# Reading a nanobody interface with an XRE-family regulator

The starting design is a 119-residue nanobody modelled against a largely helical patch of its target, an Actinomycetes transcriptional regulator with an XRE-family helix-turn-helix domain. All structures and binding effects described here are computed, and none has been measured.

Target sequence (possibly one domain of the protein): MPAGRAKREESRFREEAKRLGTRLRSLRDEHGMTQEQLAALAQVAVSTLRKIERGHVIEPGYFTVLSLATALGISLEELRDQG

Starting nanobody: QVQLVESGGGMVQPGGSLRLSCAASGFTSNDGLESWVRRAPGKGPEWVSYINLVLNRILYADSVKGRFTISRDNAKNTLYLQMNSLKPEDTALYYCARADYSSGGRLYWGQGTQVTVSS

The predicted pose of the binder on its target:
């Protein structure tokens, strides 16, 4: 792949990671959950959830994100939407 | 039209029991997160219990563990909260809430049912 294209894709992934983390924190707060409670429901390490919420995980594992969405009672599409 | 209706509240002496119900209607699935939340006089909302039917997991607030039990009847689409060993600090307006597997990530709330625990 051309270097410019790979660089643009990495930048987009950083933007997606920030958006996901912000969305996840917002939804968790709406449900009145602590990070510990959501992590327990999703069976995800609390440290991993904290990193995801800060946008520090560029490409979180598919099953990790699916577990978090399922714990919140929403689809992956709803978790990744801005609405 | 989706609707959540709580019932079963009332007045009870300390040590008593009540069972709250939350009847759901208009929802197209039962795949989601359901919860009980309470609001005591002059206080903000306090999470009480969650049940996630997809993950088959239940969580309780530390303040109610061992005294409260969340459950549901899938055929009636009704969520329950069995409250035993009630204390004056359990006095609050109790709401059920539901986030369904559907578009928008929308959280629905009922009107609430009052629980009063006093001698």
């Amino acid at each position: 792949m051309p270097a410019g294209r790979a660089k643009r894709e990495e930048s987009r992934f950083r933007e997606e990671a920030k958006r996901l983390g912000t969305r996840l924190r917002s939804l968790r707060d709406e449900h009145g959950m602590t990070q510990e409670q959501l992590a327990a429901l999703a069976q995800v390490a609390v440290s991993t959830l904290r990193k995801i919420e800060r946008g520090h995980v560029i490409e979180p594992g598919y099953f990790t994100v699916l577990s978090l969405a399922t714990a919140l009672g929403i689809s992956l599409e709803e978790l990744r939407d801005q609405g | 039209q989706v609707q959540l209706v709580e019932s079963g509240g009332g007045m009870v002496q300390p040590g008593g029991s009540l069972r709250l119900s939350c009847a759901a209607s208009g929802f197209t699935s039962n795949d989601g997160l359901e919860s009980w939340v309470r609001r005591a006089p002059g206080k903000g909302p306090e999470w009480v219990s969650y049940i996630n039917l997809v993950l088959n997991r239940i969580l309780y607030a530390d303040s109610v563990k061992g005294r409260f039990t969340i459950s549901r009847d899938n055929a009636k689409n009704t969520l329950y909260l069995q409250m035993n060993s009630l204390k004056p600090e359990d006095t609050a307006l109790y709401y059920c809430a539901r986030a369904d597997y559907s578009s928008g990530g929308r959280l629905y709330w009922g009107q609430g049912t009052q629980v009063t625990v006093s001698s």

Numbering runs sequentially along each chain, without an antibody scheme. In the binder's CDR2, Tyr50, Asn52 and Arg57 hydrogen-bond to the target's backbone, while Val54, Leu55 and Leu59 add nonpolar contact. Leu33 of CDR1 lies against target His31, Met33 and Leu72, framework Trp47 meets target Gln37, and Tyr101 of CDR3 rests on target Ile74 and Ser75.

Every substitution is in the binder, and each mutant is compared with the working design, meaning the best one so far.

## CDR3 and the target surface around Gly73

Ala99→Thr enlarges a residue that only grazes target His31, Leu72 and Gly73. Here the substitution raises predicted binding greatly. Thr99 settles against His31, while binder Leu59 loses contact with target Ala40. A slightly larger, polar side chain may fill space that alanine leaves empty. Thr99 is carried forward.

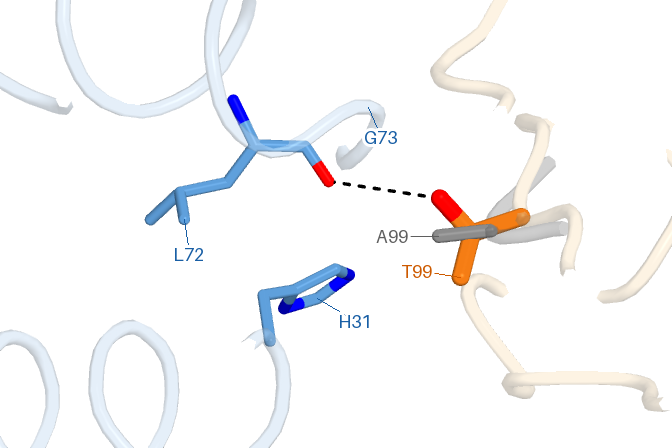
Ala99→Thr beside target His31, Leu72 and Gly73, with the old side chain gray, the new one orange and target residues blue. Dashes in these pictures mark polar contacts in a single prediction; the text follows the consensus of the predictions, so the two can differ.

Gly104→Arg puts a long, positive side chain where glycine just brushes target Glu78. As a result, predicted affinity is neither appreciably gained nor lost. Arg104 lies against Glu78 without forming a salt bridge, so the contact may be worth little. The working design keeps Gly104.

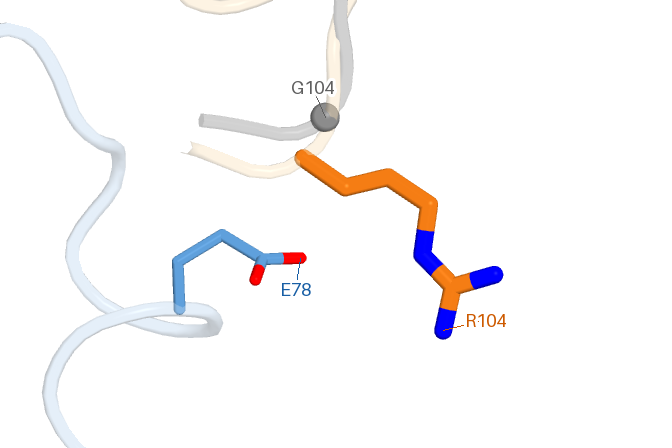
Gly104→Arg beside target Glu78.

Asp100→Ser removes the charge from a residue with no consistent target contact. Judged against the working design, this mutant's modelled hold is far looser. It finds no reliable placement on the target. Direct contacts do not explain this, though aspartate may help shape CDR3 from within.

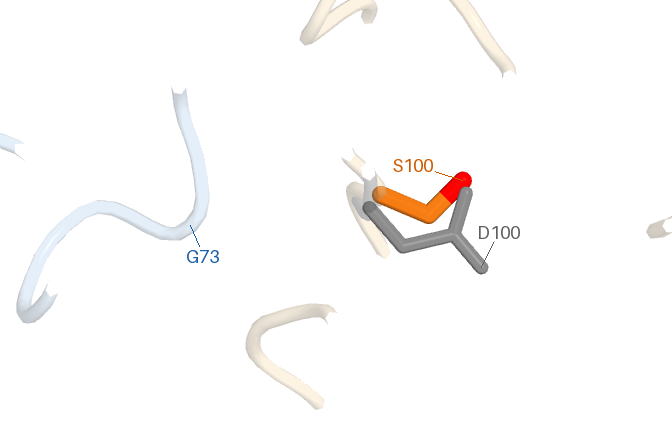
Asp100→Ser near target Gly73.

Tyr101→Arg replaces a ring that, in the working design, rests on target Gly73, Ile74 and Ser75. Here the substitution raises predicted binding. Arg101 only skims Gly73, so the contacts do not account for the gain. Its positive charge might suit a site that includes the target's acidic Glu78. Arg101 joins Thr99 in the working design.

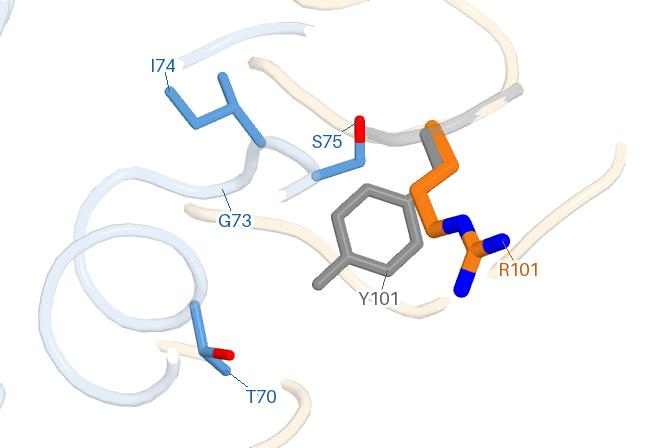
Tyr101→Arg with target Thr70, Gly73, Ile74 and Ser75.

Leu107→Asn swaps a leucine lightly touching target Glu30 and His31 for a polar residue of similar size. As a result, much predicted affinity is lost. Asn107 retains only the faint Glu30 contact, and binder Tyr50 now leans on His31. Leucine may provide hydrophobic support for the loop that an amide cannot, and it stays.

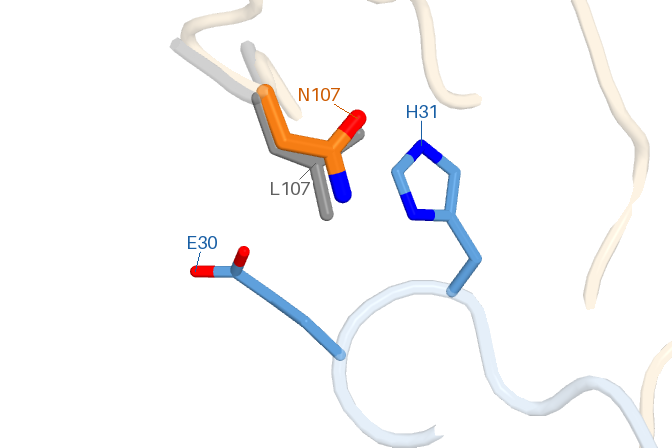
Leu107→Asn near target Glu30 and His31.

Asp100→Ser comes up again, now alongside Arg101, with the aspartate just reaching target Gly73. Against this working design, the mutant's computed hold is much looser. Ser100 makes no lasting target contact, although binder Leu107 sits more closely on target Glu30. A loss in both backgrounds supports a structural role for aspartate.

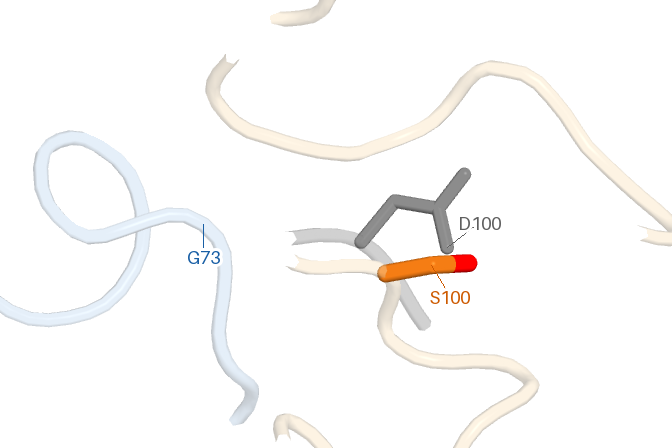
Asp100→Ser in the Arg101 background, near target Gly73.

Gly105→His adds a ring at a residue whose backbone hydrogen-bonds to target Glu78. Here the substitution sharply lowers predicted binding. No convincing bound arrangement emerges. Glycine permits tight approaches and unusual backbone angles, and the bond to Glu78 may depend on either.

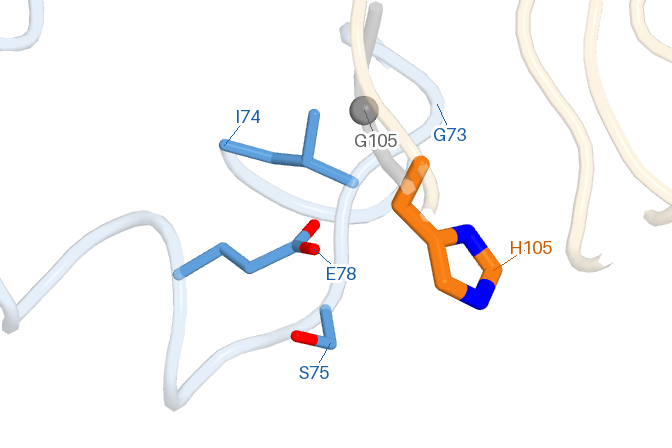
Gly105→His with target Gly73, Ile74, Ser75 and Glu78.

## CDR2 and the target backbone

Tyr50→Arg replaces a residue that hydrogen-bonds to the backbone of target His31 and Gly32 and lies against Met33. As a result, a great deal of predicted affinity is lost. The mutant cannot be placed with confidence. Arginine can donate hydrogen bonds, but its flexible chain is probably a poor substitute for a rigid ring carrying a hydroxyl.

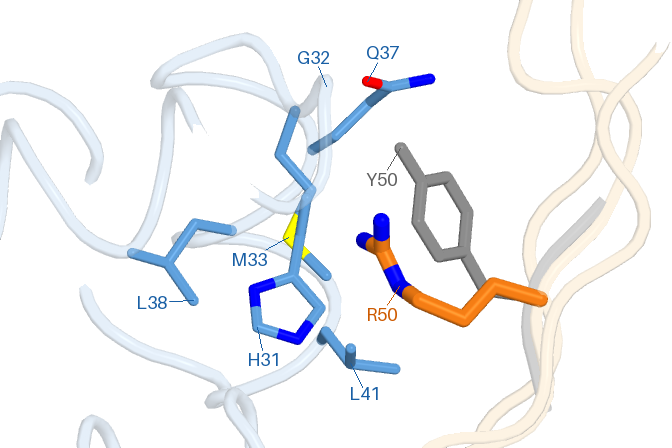
Tyr50→Arg overlaid on the earlier design's pose, with target His31, Gly32, Met33, Gln37, Leu38 and Leu41.

Asn52→His alters a residue that contacts target Leu41 and hydrogen-bonds to the backbone of Thr70 and Ala71. Compared with the working design, the mutant's expected grip is far weaker. Its position on the target becomes uncertain. Backbone groups at the end of a helix have little freedom to move, so a compact amide likely fits where an imidazole does not.

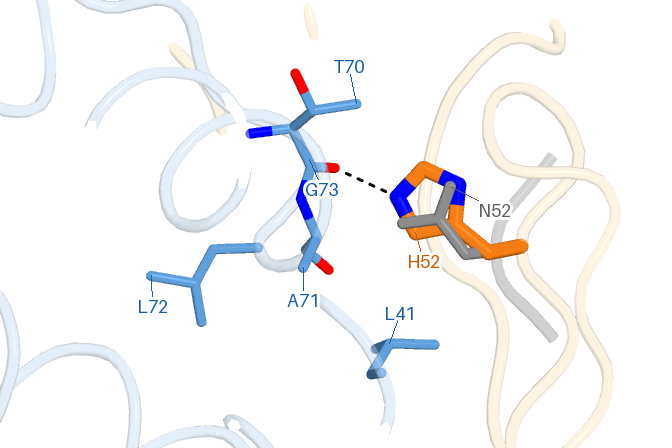
Asn52→His with target Leu41, Thr70, Ala71, Leu72 and Gly73.

Tyr50→His puts a smaller aromatic ring in place of the one spanning target His31, Gly32 and Met33. Here the substitution lowers computed binding steeply. There is no dependable model of the complex. Aromatic character alone seems insufficient, perhaps because histidine cannot reach as far as the tyrosine hydroxyl. CDR2 stays unchanged.

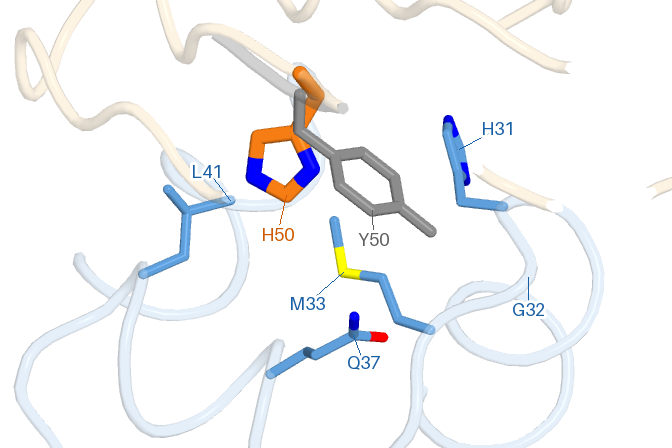
Tyr50→His overlaid on the earlier design's pose, with target His31, Gly32, Met33, Gln37 and Leu41.

## The CDR loops around target His31 and Gly73

Thr99→Ile keeps the branched shape but removes the hydroxyl from a residue that now sits against target Gly73. As a result, predicted affinity falls a long way. No well-defined binding mode remains. The extra bulk, the missing polar group or both could be responsible.

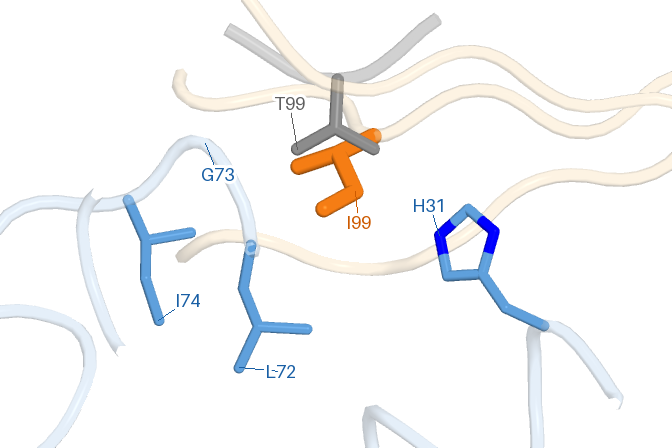
Thr99→Ile with target His31, Leu72, Gly73 and Ile74.

Tyr50→Ile places an aliphatic side chain where tyrosine covers target Met33 and bonds to the backbone of target His31 and Gly32. Judged against the working design, the modelled hold is far looser. This mutant also lacks a trustworthy placement. Together with arginine and histidine, isoleucine suggests that the site needs tyrosine's combination of ring, reach and hydroxyl.

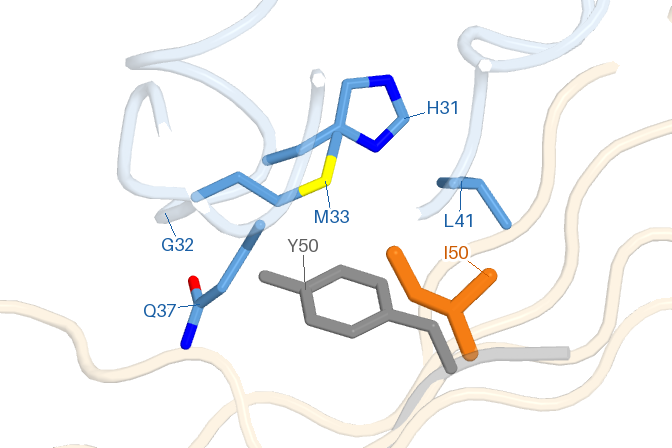
Tyr50→Ile with target His31, Gly32, Met33, Gln37 and Leu41.

Asp100→Leu exchanges the aspartate grazing target Gly73 for a nonpolar residue of similar shape. Here the substitution lowers predicted binding, though less severely than serine does. Leu100 has no persistent target contact. Its shape may partly stand in for aspartate within the loop, while the carboxylate is still missed.

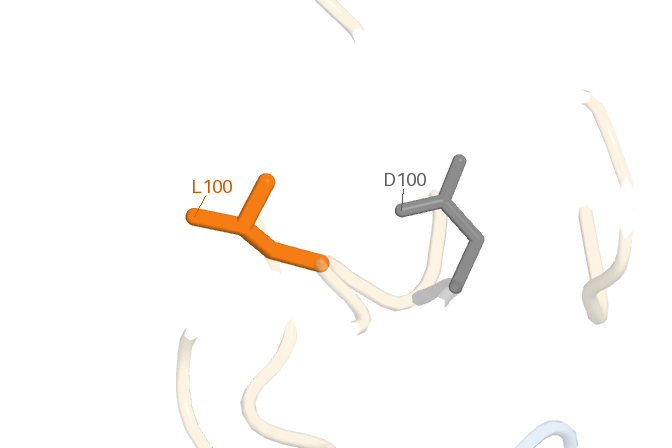
Asp100→Leu with the old binder overlaid on the new pose and no target residue near enough to draw.

Gly105→Pro constrains the backbone that hydrogen-bonds to target Glu78. As a result, much of the computed affinity is lost. Pro105 still contacts Glu78, but the hydrogen bond is gone, consistent with proline having no backbone NH. Histidine has that NH and also fares badly, so glycine's size or flexibility probably matters too.

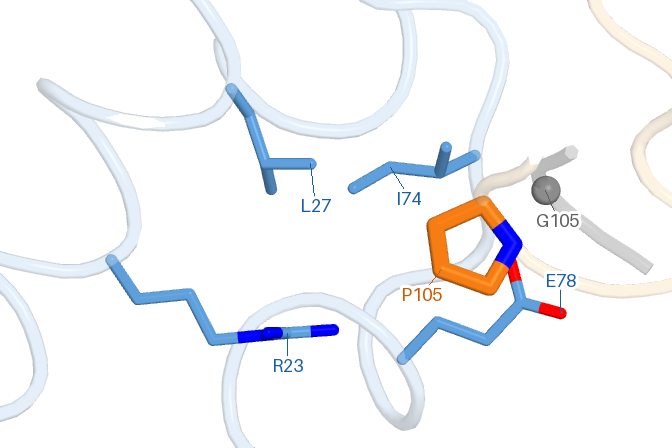
Gly105→Pro with target Arg23, Leu27, Ile74 and Glu78.

Thr99→Arg introduces a long, charged side chain where threonine meets target Gly73. Relative to the working design, the predicted hold is much weaker. Yet Arg99 forms a salt bridge with target Glu30, hydrogen-bonds to the Leu72 backbone and lies against Gly73 and Ile74.

Elsewhere, binder Trp47 gives up its hydrogen bond and packing with target His31 and meets Met33 and Gln37. Binder Leu33 loses target Met33, and binder Tyr50 picks up target Leu41. Accommodating arginine appears to shift the interface at a cost that its new bonds do not repay, so Thr99 stays.

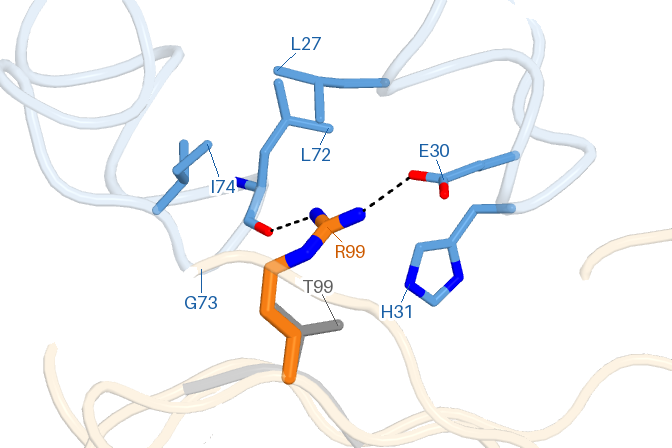
Thr99→Arg with target Leu27, Glu30, His31, Leu72, Gly73 and Ile74.

Gly32→Leu, in the binder's CDR1, adds bulk at a residue in marginal contact with target Gly73. Here the substitution greatly lowers predicted binding. Leu32 touches Gly73 just as faintly, so the contacts offer no explanation. The side chain might disturb CDR1 next to binder Leu33.

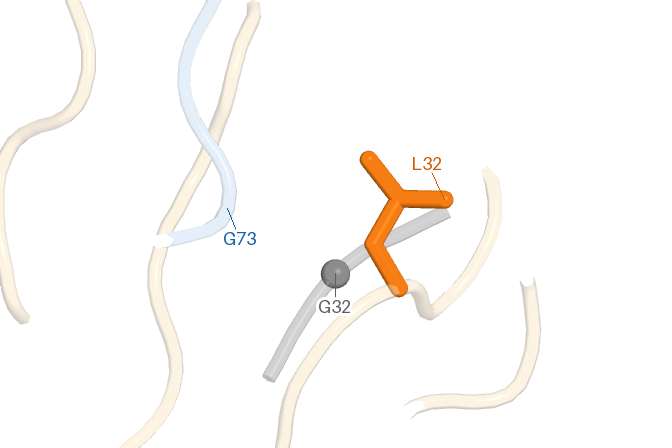
Binder Gly32→Leu near target Gly73.

## The interface as a whole

The best design carries Ala99→Thr and Tyr101→Arg. Its predicted binding is far better than that of the starting design, and its interface is modelled with moderate confidence.

Final nanobody: QVQLVESGGGMVQPGGSLRLSCAASGFTSNDGLESWVRRAPGKGPEWVSYINLVLNRILYADSVKGRFTISRDNAKNTLYLQMNSLKPEDTALYYCARTDRSSGGRLYWGQGTQVTVSS

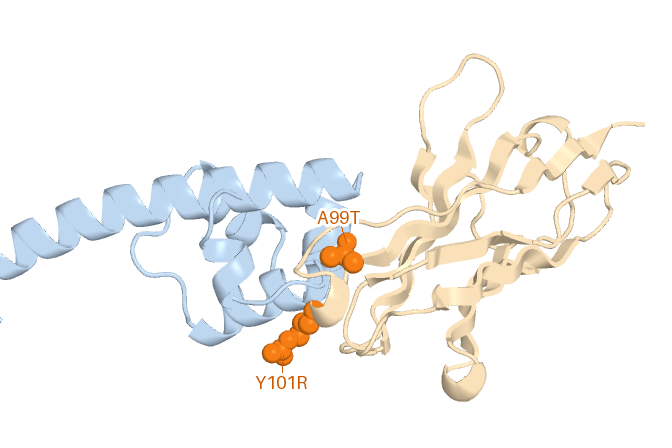
The final complex, with the target pale blue, the binder pale orange and the substituted Thr99 and Arg101 side chains as orange spheres.

The predictions favor a binder that hydrogen-bonds to this target's backbone and surrounds those bonds with nonpolar contact. Tyrosine is preferred at binder position 50, facing target His31, Gly32 and Met33, and a compact amide at 52, facing target Thr70 and Ala71. Binder Trp47 and Arg57 add backbone bonds, and Leu33, Val54, Leu55 and Leu59 supply packing, although no mutant tests these positions.

In CDR3, the predictions favor a small, polar threonine at 99, aspartate at 100, arginine over tyrosine at 101, glycine at 105 for its bond to target Glu78, and hydrophobic leucine at 107. Position 104 accepts glycine or arginine about equally.

They argue against replacing Tyr50 or Asn52, going larger than threonine at 99, or adding side chains at binder Gly32 and Gly105. Avoid treating a residue as free to change just because it hardly touches the target, and weigh any new contact against what it displaces elsewhere.